Designing a minibinder against a polymer-forming cytoskeletal protein

The most distinctive residue of this target site is an arginine in a loop, a positive charge with two glutamates close by in the sequence. Around it the surface is mixed: strands offering isoleucine, valine and methionine, then a loop carrying a lysine and a second arginine. A binder has to satisfy both the charges and the greasy patches. The target is a polymer-forming cytoskeletal protein from an unclassified Syntrophorhabdus, and the binder is a 63-residue minibinder.

Target sequence: MAYVASNASSKDEKAGTVFAGDLEVQGTVKFKSSLMIEGVFSGEIISEGVLTVGPSAKVTATIRTKTLVSRGEINGDVYADEQVVLEETAVHNGNITSPGIVIERGSTFNGSCSMKRANAGNTGSF

Starting design: MPTILVEEIGRRYYIPFEDEPDGEVNFNPNELLAVARRVPDGEAVDILADGQPVRLRVRRRPQ

Computed backbone of the complex, before any changes:
């Protein structure tokens, strides 16, 4: 009878939540730091952090987040507090409101961008 | 008239909000970038973005 030592894998796991590629979720998701979606999601996403959408993901949602990084398909409107990044494989259908937008060659965007200054207060005299 | 800066670095176009605040700027990125591709580095042109006059300034850097 051979002795079998069981070893745990490395404990250097990354922080963050992943919705795996075989997962389909409907509802409202709220998170503070990061979420990666690799599967199918519909509903509403509310975040104080970073939403990442994988290259095979399909998200049909209203998205409110600090930062969005998309490689997949998004159908819906995005309100980002800091930045939206559309990478090469991204397909976005809907409007994006963000103070900054990064668009990589190869991405597809069907909609309008609204670049809104964070400083809505009075910036000077009339 | 708002100014949109488009900075092309390698395969990416960076479009930060750079100008004096006078409200929102709305644009179609496909149309904006089609014009931006023809603007010389460091130059600007005046265009209509969704019917609104906008100054488009372009800057290019290798990655």
């Amino acid at each position: 009878m051979a002795y079998v030592a069981s070893n745990a894998s490395s404990k250097d796991e990354k922080a963050g939540t992943v919705f795996a590629g075989d997962l389909e979720v409907q509802g409202t998701v709220k998170f503070k730091s990061s979420l990666m979606i690799e599967g199918v999601f519909s509903g509403e996403i509310i975040s104080e952090g970073v939403l990442t959408v994988g290259p095979s993901a399909k998200v049909t949602a209203t998205i409110r987040t600090k930062t969005l990084v998309s490689r997949g398909e998004i159908n819906g409107d995005v309100y980002a507090d800091e930045q939206v990044v559309l990478e090469e494989t991204a397909v976005h259908n809907g409007n994006i409101t963000s103070p900054g937008i990064v668009i990589e060659r190869g991405s597809t965007f069907n909609g309008s961008c609204s670049m809104k200054r964070a400083n809505a207060g009075n910036t000077g005299s009339f | 008239m708002p100014t949109i800066l488009v900075e092309e670095i390698g395969r990416r176009y960076y479009i930060p909000f750079e100008d004096e605040p006078d409200g929102e700027v709305n644009f179609n990125p496909n149309e904006l970038l089609a014009v931006a591709r023809r603007v010389p580095d460091g130059e600007a042109v005046d265009i209509l973005a969704d019917g609104q006059p906008v100054r488009l300034r372009v800057r290019r850097r290798p990655q």

The arginine is the target's R105, and the glutamates are E87 and E88. In the starting design, the binder's E8 forms a salt bridge with R105, while its R11 and R12 pair with the target's acids. Binder strand 2 (R12 to F17) and strand 3 (V25 to F27) lie along the target's strands, and P29, N30 and L33 approach from the first helix. Structures and outcomes alike are computed, not measured, so whether any of these designs really binds is unknown. Each design below is compared with the template, meaning the best design so far.

1. The first design combines D19N/P21E, two substitutions in the loop after binder strand 2. Both old residues make only slight contact with the target's R117. Once D19N/P21E is made, the binder is predicted to grip the target more tightly than the starting design does, and it becomes the template. N19 and E21 still only graze R117, and the binder's R11 no longer packs against R105. These contacts don't explain the gain, and the pair was made together, so neither substitution can claim it.

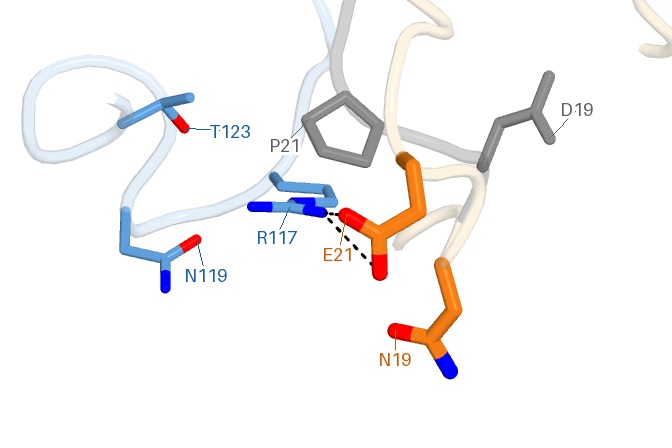
Close-up of D19N/P21E near the target's R117, N119 and T123, with the old side chains in gray, the new ones in orange and the target's residues in blue. The close-ups each come from a single predicted structure, whose polar contacts are dashed; a bond that most other predictions lack is treated as absent in the text.

2. G23V changes the same loop, just before binder strand 3. G23 has no side chain to offer and lies only lightly against the target's M115 and K116. Per the model, G23V probably enhances recognition of the target, and it is carried forward in the template. V23 keeps those light contacts and adds another to R117. A likely reason is that valine brings a little nonpolar surface to a spot where glycine has none.

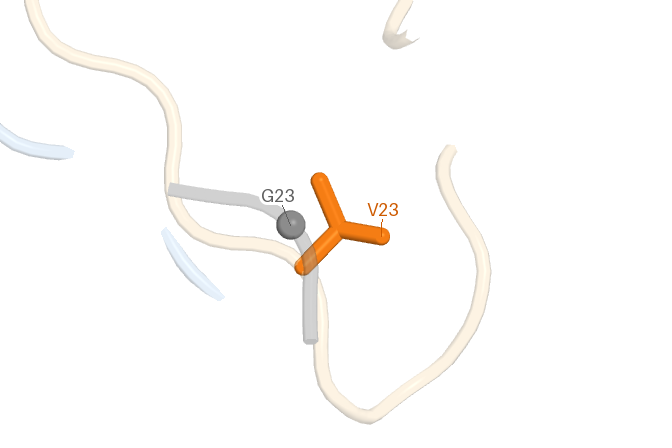
Close-up of G23V, where no target residue is close enough to be drawn.

3. F17I/E24F alters two positions. F17, at the end of binder strand 2, shares a backbone-to-backbone hydrogen bond with the target's P99 and packs against P99, M115, K116 and R117. E24, in the loop, hydrogen-bonds to S114 and packs on K116. With both substitutions in place, the binder is predicted to bind the target much less readily, so the template stays. I17 keeps all the contacts of F17, but F24 only packs on S114, and the binder's I15 and N26 lose their packing on M115 and S114. Phenylalanine cannot replace glutamate's charge or its hydrogen bond, which may be part of the trouble, though the two changes are not separated here.

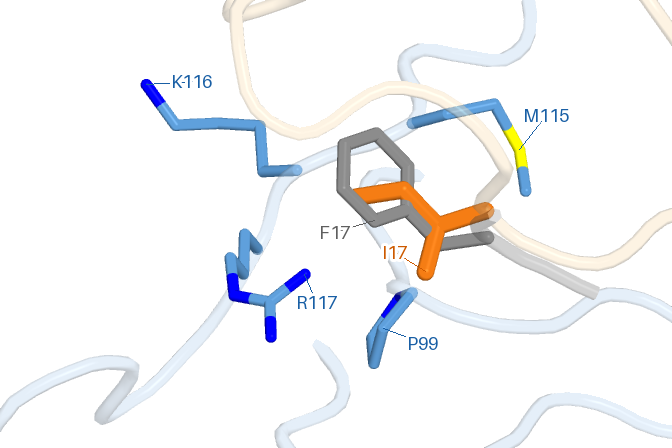
Close-up of F17I beside the target's P99, M115, K116 and R117.

4. R12E reverses a charge in binder strand 2. R12 makes salt bridges with the target's E87 and E104 and packs on V102 and E104. Once R12E is made, the binder is expected to grip the target more loosely than the template does, and the template is unchanged. E12 still packs on V102 and E104, but both salt bridges are gone and its negative charge now sits close to that of E104. Repulsion between like charges is the probable cause, together with the lost pairing.

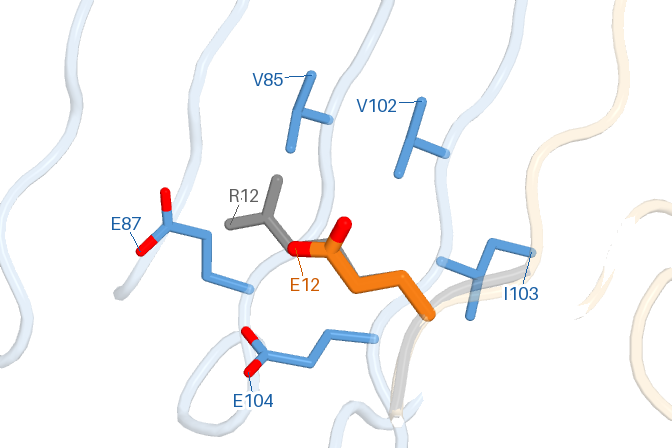
Close-up of R12E beside the target's V85, E87, V102, I103 and E104.

5. N26T sits in binder strand 3, where N26 both hydrogen-bonds to the target's S114 and packs against it. Per the model, N26T probably impairs recognition of the target, and the template is kept. T26 retains the hydrogen bond but not the packing. Both side chains are polar, so the loss may come from poorer contact with S114 rather than from a missing polar partner.

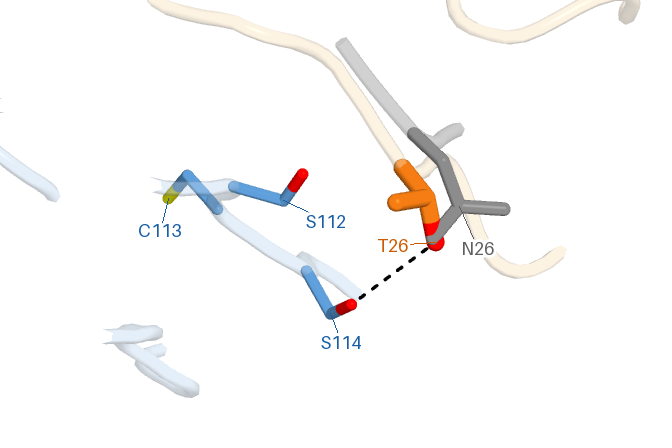
Close-up of N26T beside the target's S112, C113 and S114.

6. Y13L/Y14W replaces two neighboring tyrosines in binder strand 2. Y13 shares a backbone-to-backbone hydrogen bond with the target's I103 and also hydrogen-bonds to R105, while Y14 packs on V102. Carrying both changes, the binder is predicted to bind far less readily, and the template stands. The new design has no reliably predicted placement against the target, so its contacts cannot be read. Leucine's side chain cannot hydrogen-bond to R105 as a tyrosine might, but the two substitutions came together and neither can be singled out.

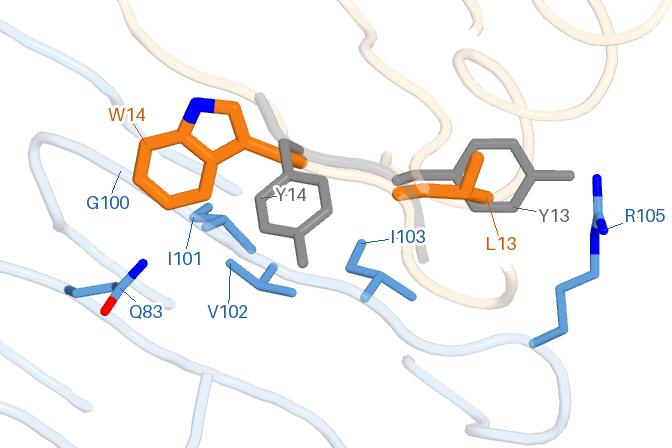
Close-up of Y13L/Y14W with the target's Q83, G100, I101, V102, I103 and R105.

7. R11N/E21D touches two loops. R11 makes a salt bridge with the target's E88 and hydrogen-bonds to R105, both between backbones and from its side chain to R105's backbone. E21 packs on R117. Once R11N/E21D is made, the binder is modelled to grip the target more loosely than the template does, so neither change is kept. N11 keeps the backbone-to-backbone bond and gains a hydrogen bond to E104 along with packing there, but loses the salt bridge; D21 has no lasting contact. Neutral asparagine cannot pair with E88 by charge, a plausible handicap, though E21D may contribute too.

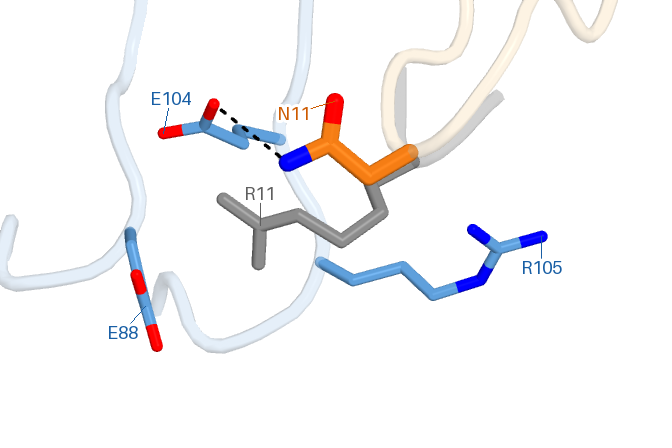
Close-up of R11N beside the target's E88, E104 and R105.

8. D22P places a proline in the loop between binder strands 2 and 3, where D22 has no lasting contact with the target. Per the model, D22P probably impairs recognition of the target severely, and the template remains. P22 makes no lasting contact either, so the contacts leave the result unexplained. Proline is rigid and uncharged, and either property could matter in this loop.

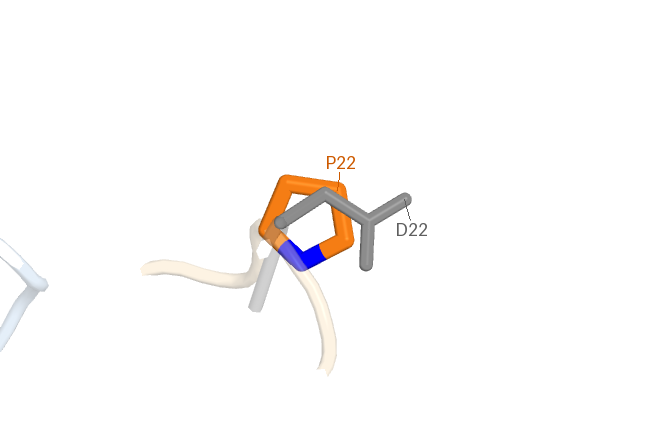
Close-up of D22P, where no target residue is close enough to be drawn.

9. E24D shortens an acidic side chain by one carbon. E24 hydrogen-bonds to the target's S114 and packs on K116. With D24, the binder is predicted to bind the target much less readily, and the template is retained. D24 still packs on K116 and now forms a salt bridge with it, and the binder's N28 gains a hydrogen bond to the backbone of G111, yet the bond to S114 is lost. The shorter side chain probably reaches S114 less well, and the new contacts do not appear to make up for it.

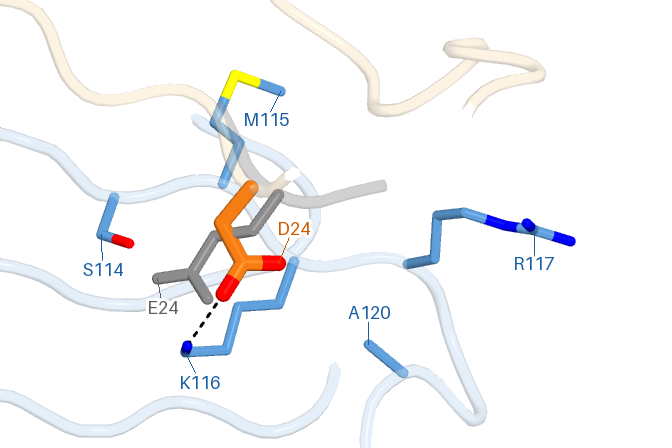
Close-up of E24D beside the target's S114, M115, K116, R117 and A120.

10. E21D/P29I pairs a loop change with one at the start of the binder's first helix. E21 packs on the target's R117, and P29 packs on I103, F109 and C113. Once both are made, the binder is expected to grip the target far more loosely than the template does, and the template does not change. D21 loses its contact, while I29 keeps those of P29 and adds I101. The binder's I15 also packs on I101, and its D22 forms a salt bridge with R117. On paper the contacts grow, so they do not account for the result, and the blame cannot be divided between the two.

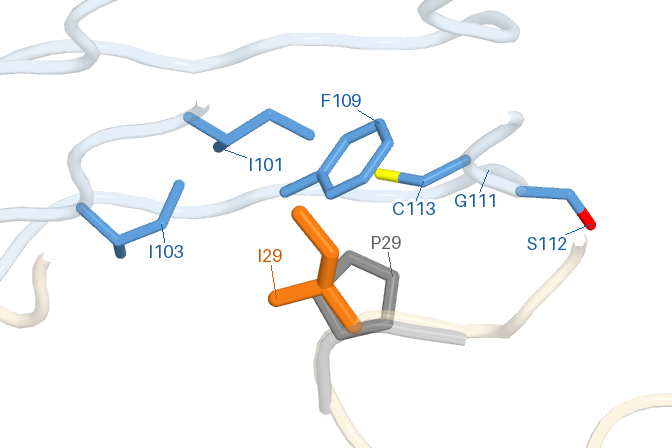
Close-up of P29I beside the target's I101, I103, F109, G111, S112 and C113.

11. V25Y puts a large aromatic side chain in binder strand 3. V25 meets the target through a backbone-to-backbone hydrogen bond with M115. Per the model, V25Y probably impairs recognition of the target badly, and V25 stays in the template. Y25 keeps that bond and packs on M115, and the binder's D22 gains packing and a salt bridge with R117. In exchange, I15 loses its packing on M115 and E24 its hydrogen bond to S114. Tyrosine's bulk may be displacing these neighbors.

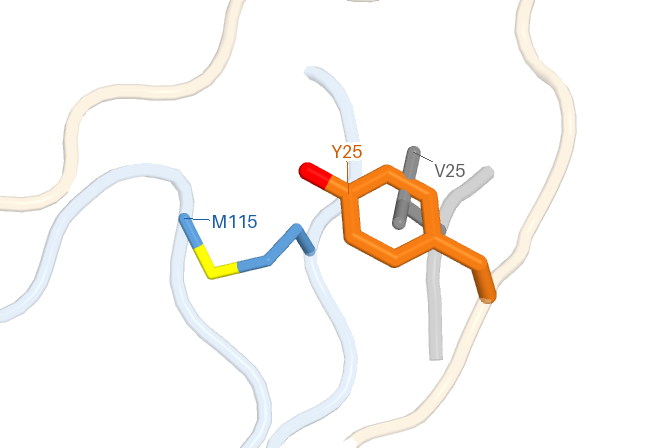
Close-up of V25Y beside the target's M115.

12. E21K reverses the charge at position 21, where E21 packs on the target's R117. With K21, the binder is predicted to bind the target less readily, so the template keeps its glutamate. K21 has no lasting contact with the target. Lysine and R117 are both positive, and their repulsion is a reasonable explanation.

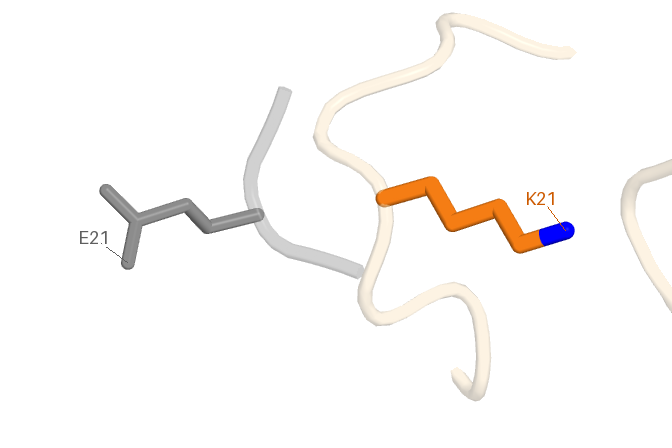
Close-up of E21K, with the old binder laid onto the new pose and no target residue close enough to be drawn.

13. F27L trades an aromatic ring for a smaller side chain in binder strand 3. F27 shares a backbone-to-backbone hydrogen bond with the target's C113 and packs on C113 and M115. Once F27L is made, the binder is predicted to grip the target more loosely than the template does, and the template is unchanged. L27 keeps its contacts with C113 but not the packing on M115. The binder's N26 also stops packing on S114, and its R37 now lies near the like-charged R105. Leucine probably covers less of the nonpolar surface.

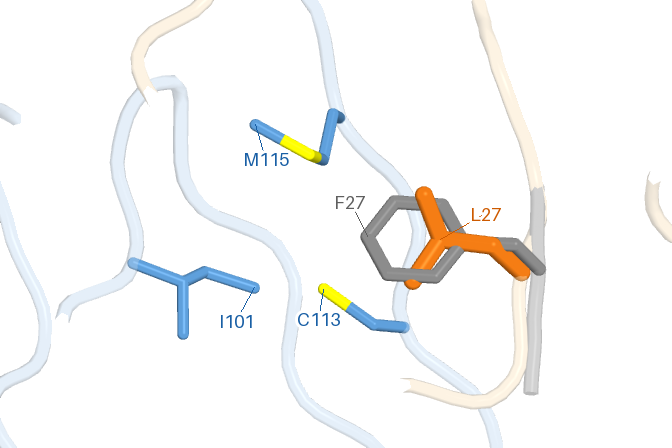
Close-up of F27L beside the target's I101, C113 and M115.

14. F17M tests a flexible, nonaromatic side chain at position 17. F17 has a backbone-to-backbone hydrogen bond with the target's P99 and packs on P99, M115, K116 and R117. Per the model, F17M probably impairs recognition of the target greatly, and the template holds. M17 keeps every one of those contacts, and the binder's E24 even gains a salt bridge with K116. The contacts therefore offer no explanation; the loss of the aromatic ring is one possibility.

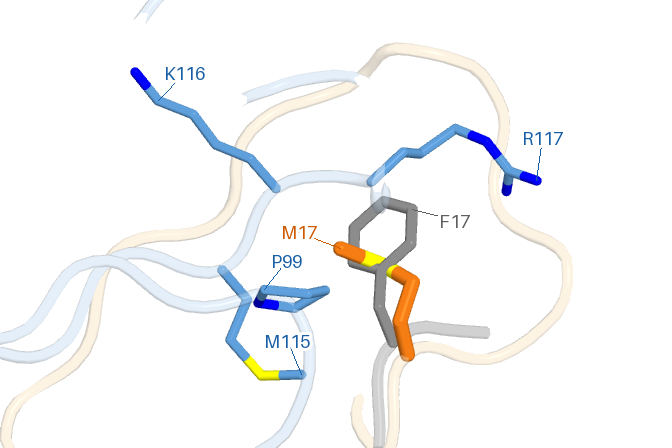
Close-up of F17M beside the target's P99, M115, K116 and R117.

15. P29I is now made without a partner. P29 packs on the target's I103, F109 and C113. With I29, the binder is predicted to bind the target less readily, and the template keeps its proline. I29 still packs on I103 and F109 but no longer on C113. That lost contact may contribute, although I29 kept it when paired with E21D and that design also fell behind.

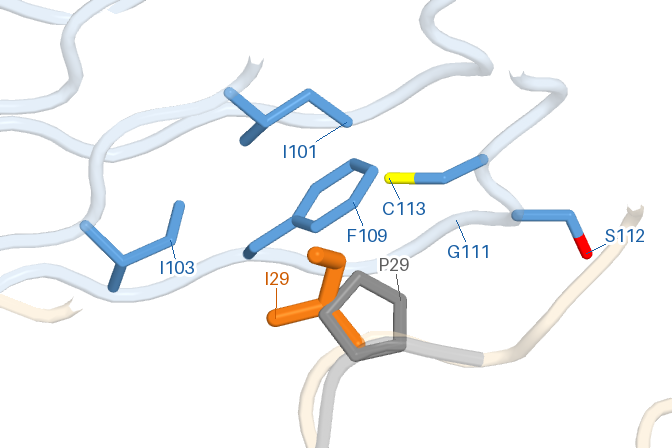
Close-up of P29I alone, beside the target's I101, I103, F109, G111, S112 and C113.

16. R12K keeps the positive charge at position 12 but changes its shape. R12 forms salt bridges with the target's E87 and E104 and packs on V102 and E104. Once R12K is made, the binder is expected to grip the target far more loosely than the template does, so R12 remains. K12 still packs on V102 and E104, but neither salt bridge survives. As with R12E, the lost pairing is the likely reason, and here it is lost even though the charge has the same sign.

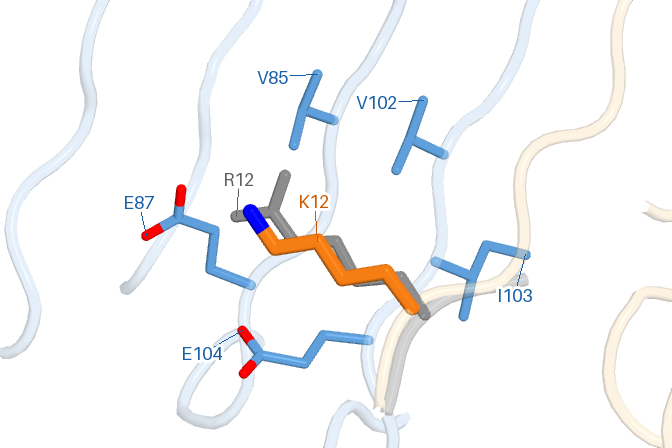
Close-up of R12K beside the target's V85, E87, V102, I103 and E104.

17. P16R puts a long, charged side chain near the end of binder strand 2. P16 makes only slight contact with the target's P99, G100 and M115. Per the model, P16R probably enhances recognition of the target, and it joins the template. R16 itself only grazes P99 and M115. Around it, the binder's I4 now packs on M115 and I15 on I101, while F17 gives up its backbone hydrogen bond and its packing with P99. The new nonpolar contacts may outweigh what F17 loses.

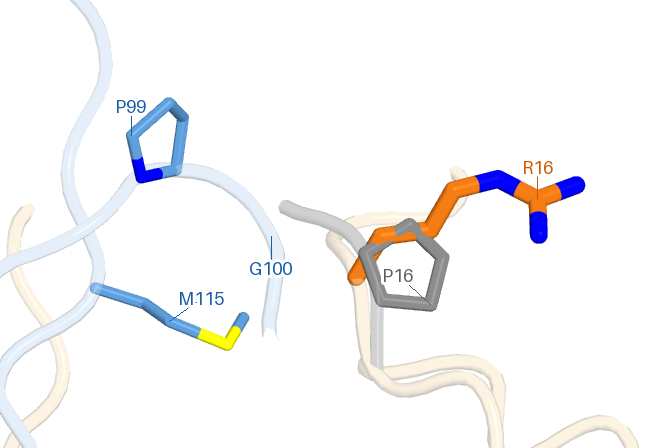
Close-up of P16R beside the target's P99, G100 and M115.

18. D22P is made again, now on the template that carries R16. Here D22 brushes the target's R117 and N119. With P22, the binder is predicted to bind the target less readily, and the template stays as it was. P22 still brushes R117 but not N119. Losing a negative charge near R117 could matter, as could proline's rigidity.

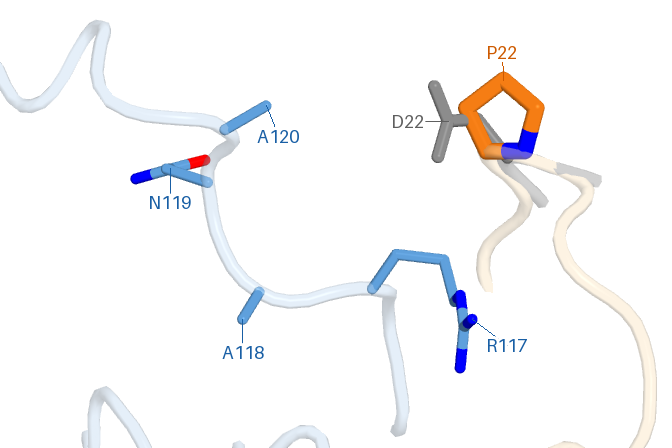
Close-up of D22P beside the target's R117, A118, N119 and A120.

The overall best is therefore the design carrying D19N/P21E, G23V and P16R, predicted to bind far better than the starting design.

Final design: MPTILVEEIGRRYYIRFENEEDVEVNFNPNELLAVARRVPDGEAVDILADGQPVRLRVRRRPQ

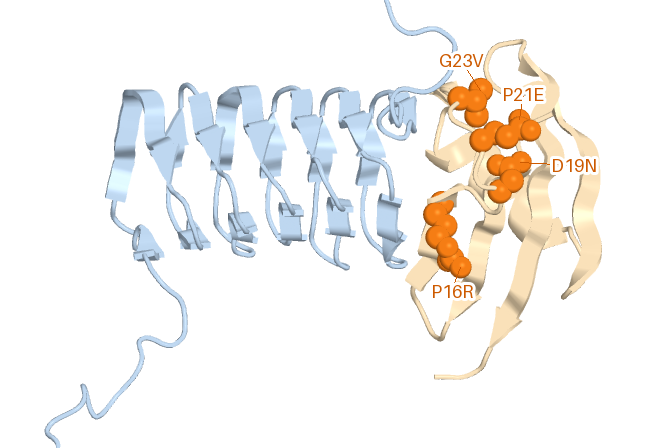
The whole final complex, with the target in pale blue, the binder in pale orange and the side chains that differ from the starting design as orange spheres.

What this target wants from a binder, as far as the predictions go, is matched charge at one end and well-fitted nonpolar contact at the other. At position 12 they favor arginine, which pairs with the target's E87 and E104; neither lysine nor glutamate keeps those salt bridges. R11 pairs with E88 and E8 with R105, but R11 was changed only alongside E21D and E8 never, so their importance is less certain.

Near the target's S114 and K116, the predictions favor glutamate at position 24 over aspartate, which suggests that reach matters as well as charge. Asparagine is favored over threonine at 26. Phenylalanine is preferred at 27 over leucine, and at 17 over methionine, even where the listed contacts barely change. V25 is better left small than enlarged to tyrosine, and P29 is favored over isoleucine. The tyrosines at 13 and 14 are best kept together until each has been tested alone.

In the loop facing R117, the predictions favor glutamate over lysine at 21, valine over glycine at 23, and no proline at 22. Arginine at 16 is favored over proline, apparently through its effect on neighboring residues. The things to avoid are reversed charges beside the target's glutamates or R117, and the assumption that a new contact is always a gain: several designs here gain a salt bridge or extra packing and are still predicted to bind less well.